# Minibinder interface with a Paenibacillus LytTR-type domain

The target was an HTH LytTR-type domain-containing protein from Paenibacillus, and the sequence used may cover just one domain. Its site combined a helix, neighbouring strands and loops, and the start of the chain.

Target sequence: MILLNCTDVEGNRVDIQVNRVYYFYSKKNHKYKLFVHSDYGEELEFALMGSIESAEGFFAQFGFVRLDTDNITNLSKIKEVVTSVFGKIEARFDDGTYVTVSRARHKKYLKQ

Starting minibinder, 68 residues: PEDFQEVFDAILNDDSLSKEEKREAFLAVINKAEEEFSKKPPSEKEEIDFKFPVDMSTQVFEQELDSQ

The two are predicted to dock like this:
């Protein structure tokens, strides 16, 4: 049971089990900041700074895969993979959220 | 740094080591990696990309060791 140290939007410490995380993500205007989406219900920020590439390398051991340029997704949490009305490939979770999936990553990790 | 998990799992699972010996072995691996990393001045990205997996591995190692 591995806890990740995060903070909420008010700056309070929130420790979350890695198996509760749906995906990590980055934002263009937040250099080296990693954000966490989980069943906690609020956006969390990772306490450590890191690039999306270094997080991809580390979290692979917990079953996470980079599915597009800005996400690292827990494959075990994906409920379904769909194509949206606009032709985007989406990996959807049981809370109604989703991440985008590049065509190459869909072919490599998600197609049978 | 990408093979830290294999080395750390081997240390954690070595039943011939006490918890303190496991911490010492872990620190020796980290100290060696830090020495090699410091051979030349890093860019900001290189430093962050080195520190992230080191700090994360340390947190995971301590949590797993404490659960034994």
């Amino acid at each position: 049971m591995i806890l990740l140290n995060c903070t909420d939007v008010e700056g309070n410490r929130v420790d979350i089990q890695v198996n509760r995380v749906y995906y990590f993500y980055s934002k263009k205007n937040h250099k080296y900041k990693l954000f966490v989406h989980s069943d906690y219900g609020e956006e969390l920020e990772f306490a450590l700074m890191g690039s999306i590439e270094s997080a991809e390398g580390f979290f692979a051991q917990f079953g996470f895969v980079r599915l597009d340029t800005d996400n690292i997704t827990n494959l075990s949490k994906i409920k379904e993979v769909v194509t949206s009305v606009f032709g985007k490939i989406e990996a959807r979770f049981d809370d109604g959220t989703y991440v985008t999936v590049s065509r190459a990553r869909h072919k490599k990790y998600l197609k049978q | 740094p990408e093979d830290f998990q294999e080395v750390f799992d081997a240390i954690l699972n070595d039943d011939s080591l006490s918890k303190e010996e496991k911490r010492e072995a872990f620190l020796a691996v980290i100290n060696k990696a830090e020495e090699e990393f410091s051979k030349k001045p890093p860019s900001e990205k290189e430093e962050i990309d080195f520190k992230f997996p080191v700090d994360m591995s340390t947190q995971v190692f301590e949590q797993e060791l404490d659960s034994q």

All structures and binding effects were evaluated computationally, and none was measured. Each design was built on the best one so far, called the reference, and compared with it. Substitutions always refer to the binder, whose helix 3 made most of the starting contacts.

## Helices 1 and 3 against the target helix

In D55W/Q59T/V60Y, the original D55 had rested on target L48, Q59 had grazed target N5 and L48, and V60 had met target I2, F58 and F62. Applied to this binder, the set was predicted to be detrimental to binding. W55 kept its partner and T59 reached target I2, but binder Y60 and E64 both lost that residue. The larger rings may have fitted poorly.

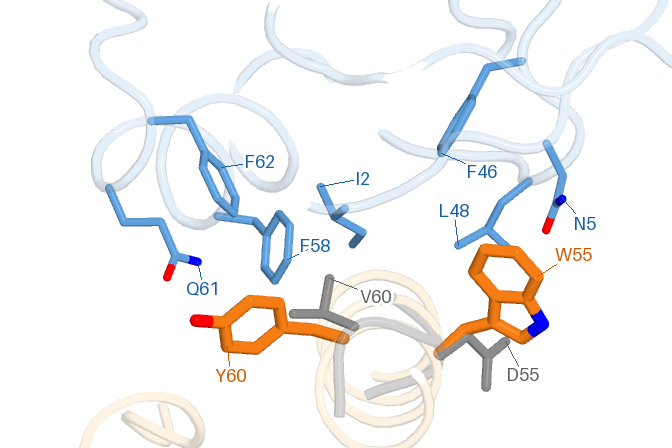
V60Y and D55W near target I2, L48, F58 and F62, with old side chains gray, new ones orange and target residues blue. Each close-up shows one of several predicted models, with close polar atoms joined by dashes; the text counts only contacts that most of the models share.

E2I/Q5V/P53L changed loop residue E2, which had no lasting target contact, Q5 in helix 1, which lay against target Q61, and P53 in helix 3, which brushed target F58. For this set, the model expected binding to rise sharply, and it became the reference. The substituted positions kept much the same contacts, while binder D49 gained hydrogen bonds to target S54 and the S51 backbone. A few contacts went, including the salt bridge from binder K45 to target E53. Removing a proline may have regularised helix 3, but no substitution was isolated.

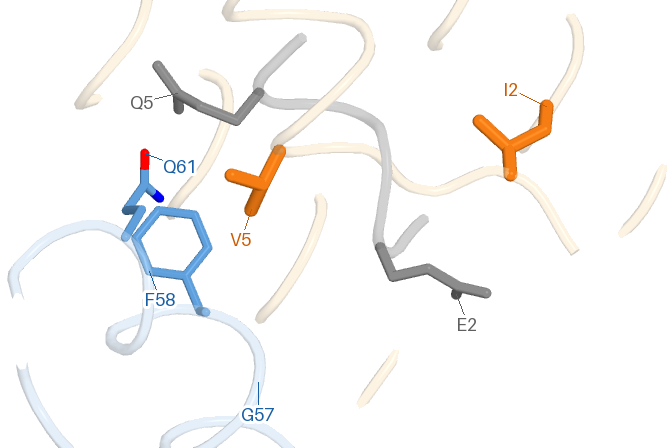
Q5V and E2I, shown with target G57, F58 and Q61.

## Along helix 3

V5Y/E44M/F52I replaced V5, beside target Q61, and E44, which formed a salt bridge with target K31 and touched Y32. It also replaced F52, which sat among target L34, F46, L48, G50, S54, A55 and F58. The substitutions made predicted binding far weaker. The model could not place the binder reliably, so new contacts were unknown. Losing a large ring from a hydrophobic pocket was one plausible cause.

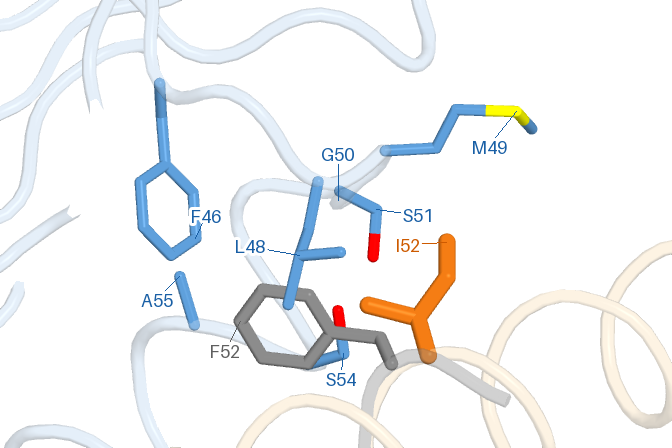
F52I among target F46, L48, G50, S54 and A55.

E44R/S57D/Q63L reversed the charge facing target K31 and altered S57, at the edge of target F58. It also removed Q63, which lay on target I2 and L3 and hydrogen-bonded to the L3 backbone. Introduced into the binder, it gave a badly compromised computed affinity. R44 only skimmed target Y32 and M49, L63 had no steady partner, and D57 put a charge against target F58. The loss of the salt bridge and backbone bonds probably contributed.

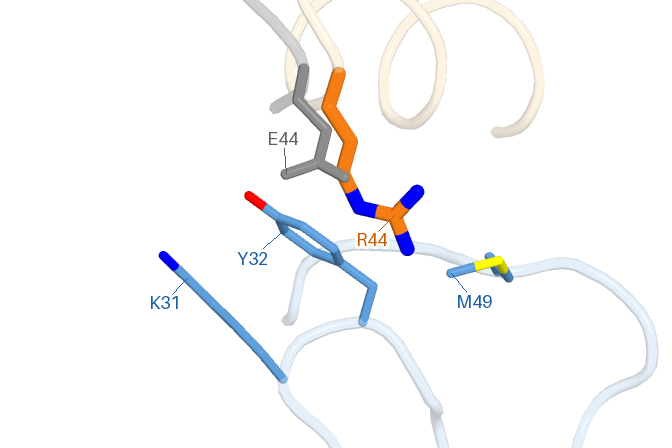
E44R beside target K31, Y32 and M49.

Before D49E/V60I, D49 had hydrogen-bonded to target S51 and S54, and V60 had touched target I2, F58 and F62. What the pair produced in the model was much weaker binding. I60 kept the same partners, whereas E49 lost the hydrogen bonds. The charge was unchanged, so aspartate's shorter reach may have mattered.

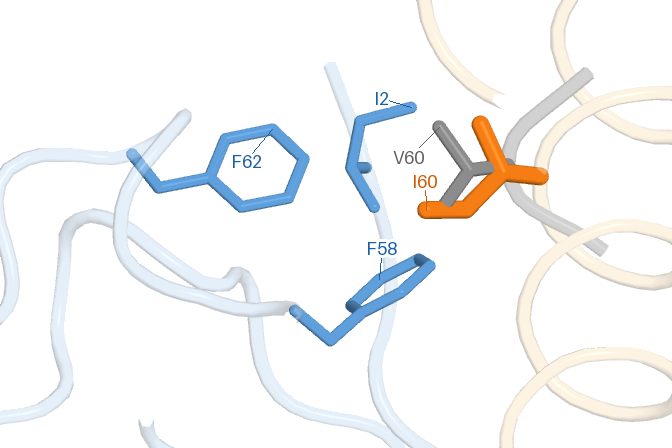
V60I with target I2, F58 and F62.

L53F/M56V/Q63G changed L53, marginally touching target F58, M56, nestled among target F46, L48, F58 and F59, and the backbone-bonding Q63. Applied to the reference, it was predicted to be detrimental. F53 found no stable contact, V56 fell short of target F59, and G63 merely grazed target M1. The shorter side chains at 56 and 63 likely covered less of the site, despite a new hydrogen bond from binder Q59 to target N5.

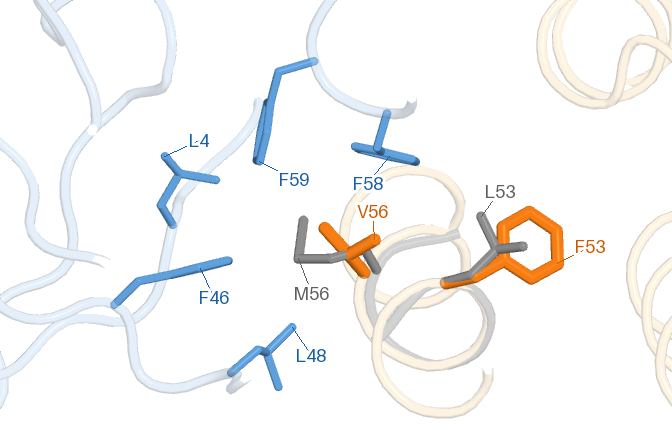
M56V and L53F near target F46, L48, F58 and F59.

V5T/E44Q/Q63E altered the residues facing target Q61, K31/Y32 and I2/L3, respectively. For these substitutions, the model expected binding to fall. T5 loosened from target Q61, Q44 kept target Y32 without the salt bridge, and E63 kept target I2 without the backbone bond. Chemistry offered a possible reason: glutamine lacks glutamate's charge, and glutamate lacks glutamine's hydrogen-bond donor.

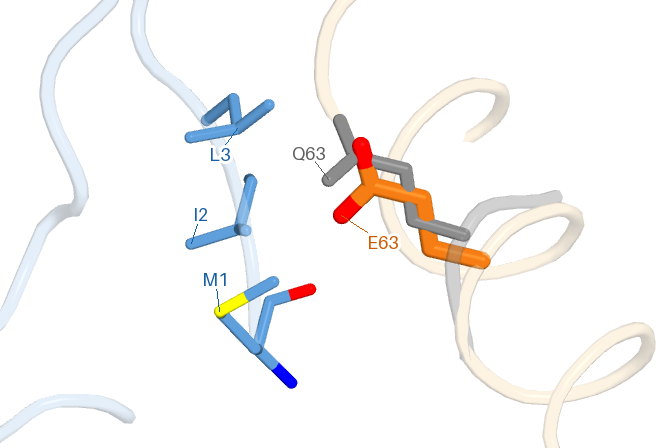
Q63E beside target M1, I2 and L3.

## The target's phenylalanine patch

F52L/M56Q changed two residues a helical turn apart that shared target F46, L48 and F58. The pair made modelled binding far weaker. The binder adopted a different pose, with L52 on target F58 and F59 and Q56 hydrogen-bonded to target S54. A smaller side chain and a polar one apparently could not maintain the original hydrophobic fit.

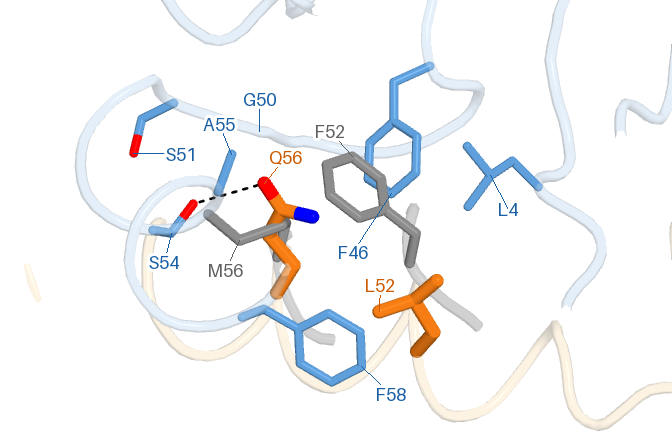
M56Q and F52L near target F46, G50, S54 and F58, with the old binder laid onto the new pose.

M56H/S57F replaced the methionine within this patch and the serine bordering target F58. Introduced together, they gave a severely compromised predicted affinity. No dependable bound arrangement emerged. Histidine is more polar and rigid than methionine and may have suited the patch poorly, though F57 could also have interfered.

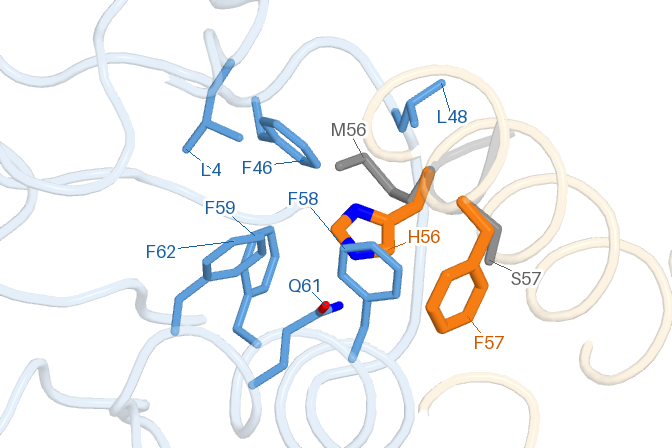
M56H and S57F laid onto the earlier design's pose, near target F46, F58, F59 and F62.

In V5H/S57Y/V60D, the old residues had faced target Q61, F58 and the I2/F58/F62 cluster, respectively. What the set produced was much weaker predicted binding. The binder's placement was again uncertain. A charge among hydrophobic residues at 60 was a likely cost, but could not be separated from the two added rings.

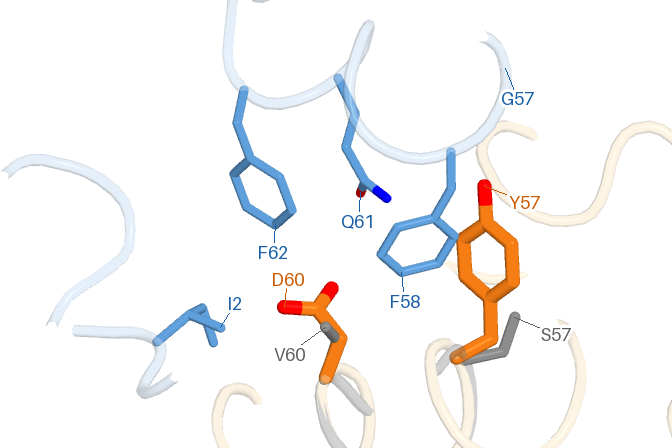
V60D and S57Y laid onto the earlier design's pose, near target I2, F58, Q61 and F62.

## Target Y32 and the middle of the site

Before I48V/Q59M, binder I48 had leaned on target Y32 and M49, and Q59 had scarcely reached target N5 and L48. Applied to this binder, the pair was predicted to be about neutral, and it was not kept. V48 retained only target Y32, and M59 made glancing contacts with target I2 through N5. The contact with target M49 seemed dispensable.

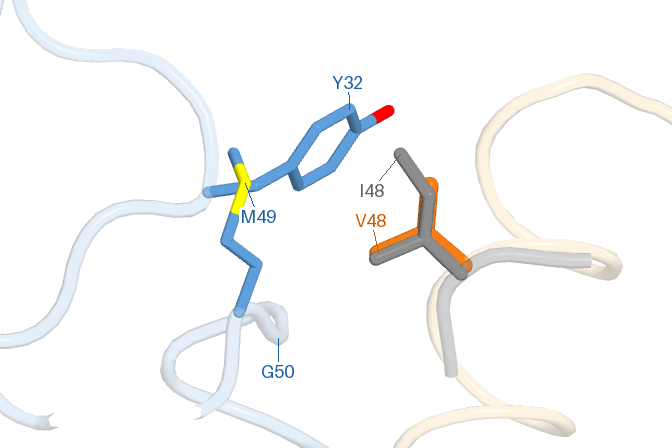
I48V beside target Y32, M49 and G50.

I48V/M56L combined the same shortening at 48 with a change to the methionine lying on target F46, L48, F58 and F59. For this pair, the model expected binding to rise, and it became the reference. L56 kept those partners and V48 kept target Y32, while binder L53 settled onto target F58 and V60 lost target F62. Leucine may fill the patch with less flexibility than methionine, although M56L was never tested alone.

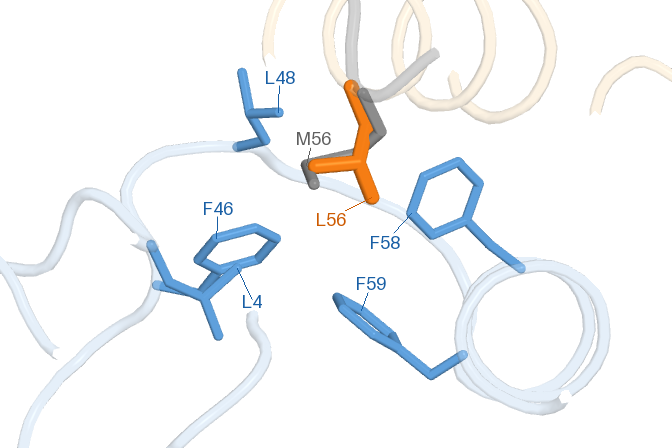
M56L among target F46, L48, F58 and F59.

## Helix 1 and the target's N-terminus

D9N/S67N changed residues in helices 1 and 3 that had no persistent target contact. It made predicted binding essentially no different and was not retained. N9 hydrogen-bonded to target Q61, and N67 to the backbone of target M1. Such peripheral bonds may do little more than replace bonds to water.

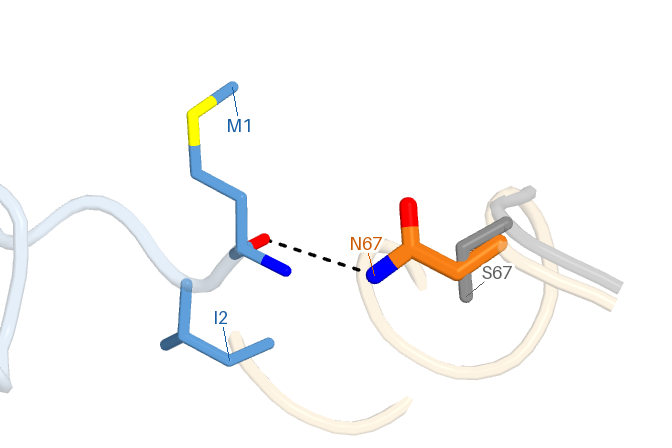
S67N near target M1 and I2.

F8M/S67N paired the same asparagine with a change at F8 in helix 1, which also lacked a steady target partner. Introduced into the binder, it gave an improved computed affinity, and both substitutions were carried forward. M8 reached target F58, and N67 again bonded to target M1. The neutral D9N/S67N result suggested that the flexible methionine's added packing mattered, without strictly isolating it.

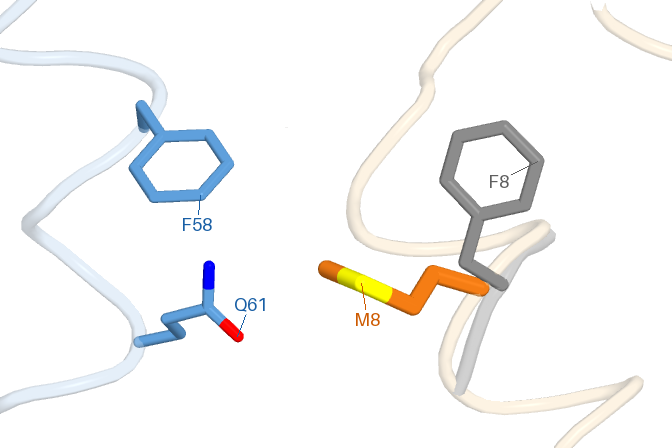
F8M with target F58 and Q61.

V48I/N67Q lengthened the residues touching target Y32 and the target M1 backbone. What it produced in the model was nearly unaltered binding, so the reference stood. I48 stayed on target Y32, and Q67 kept the backbone bond while adding packing against target M1. Both positions appeared to tolerate an extra carbon.

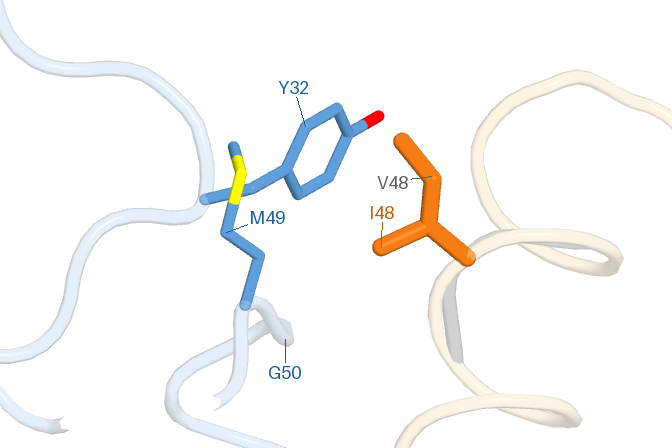
V48I beside target Y32, M49 and G50.

## From target Y32 to target I2

V48L/L56N/E64L changed the residues on target Y32, the phenylalanine patch and target I2, respectively. Applied to the reference, it was predicted to be strongly detrimental. The new leucines kept those partners, but N56 lost target F59, and binder M8 lost target F58. A polar amide in the patch was a plausible penalty, in line with the designs carrying glutamine or histidine there.

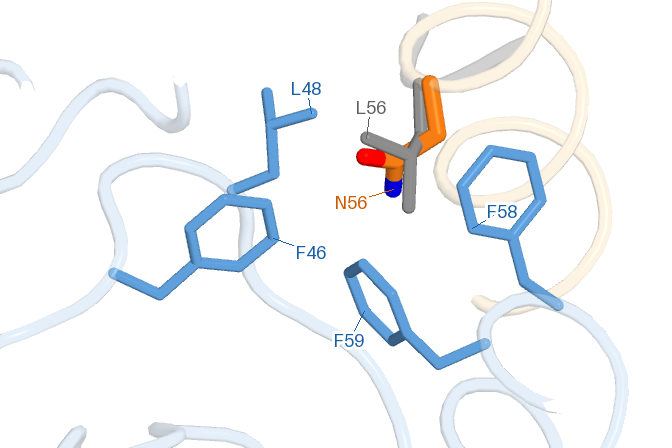
L56N among target F46, L48, F58 and F59.

Before K45L/S57L/N67M, K45 had rested on target Y32, S57 had skimmed target F58, and N67 had bonded to target M1. For this set, the model expected binding to fall steeply. L45 stayed on target Y32, and M67 traded the hydrogen bond for packing on target M1 and I2. L57 pressed against target F58 while binder M8 and L53 lost it, suggesting competition for that ring.

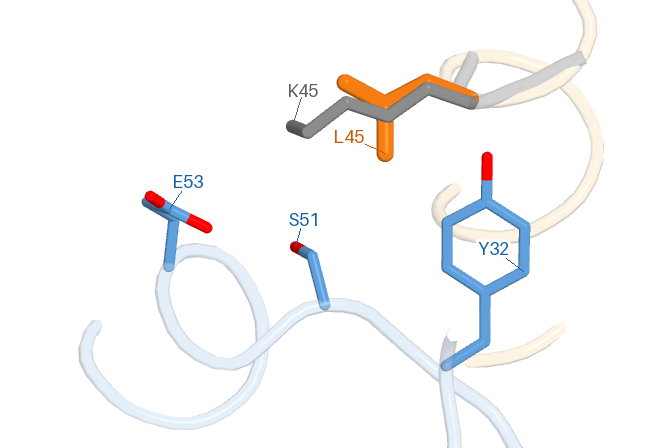
K45L near target Y32, S51 and E53.

V48S/V60T put hydroxyl groups where valines had met target Y32 and target I2/F58. The pair made predicted binding weaker. Both new residues kept those partners, though binder E44 lost target Y32. The contacts explained little, but greater polarity may have made the same packing less favorable.

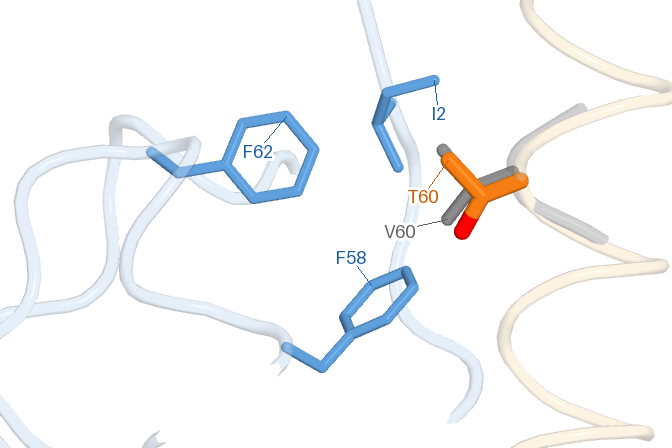
V60T with target I2, F58 and F62.

## The whole interface

The best design carried E2I/Q5V/F8M/I48V/P53L/M56L/S67N. It was predicted to bind far better than the start, with a confidently modelled interface.

Final sequence: PIDFVEVMDAILNDDSLSKEEKREAFLAVINKAEEEFSKKPPSEKEEVDFKFLVDLSTQVFEQELDNQ

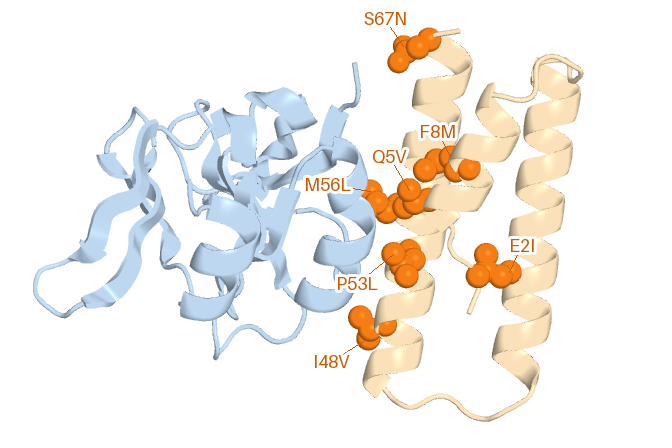
The final complex, with the target pale blue, the binder pale orange and side chains that differ from the start as orange spheres.

The predictions favored a hydrophobic face on binder helix 3, with phenylalanine at 52, leucine at 53 and 56, and valine at 60, covering target I2, F46, L48, F58 and F59. From helix 1, binder V5 and M8 also met target F58. Around this core, the favored polar contacts were binder E44 with target K31, binder D49 with target S51 and S54, and binder Q63 with the target L3 backbone. Binder position 48 accepted valine or isoleucine, and 67 accepted either amide.

Because substitutions came in groups, these preferences remained inferences. The predictions argued against polar residues at binder 56 or 60, a smaller side chain at 52, bulk or charge at 57, and even conservative replacements at 44, 49 or 63.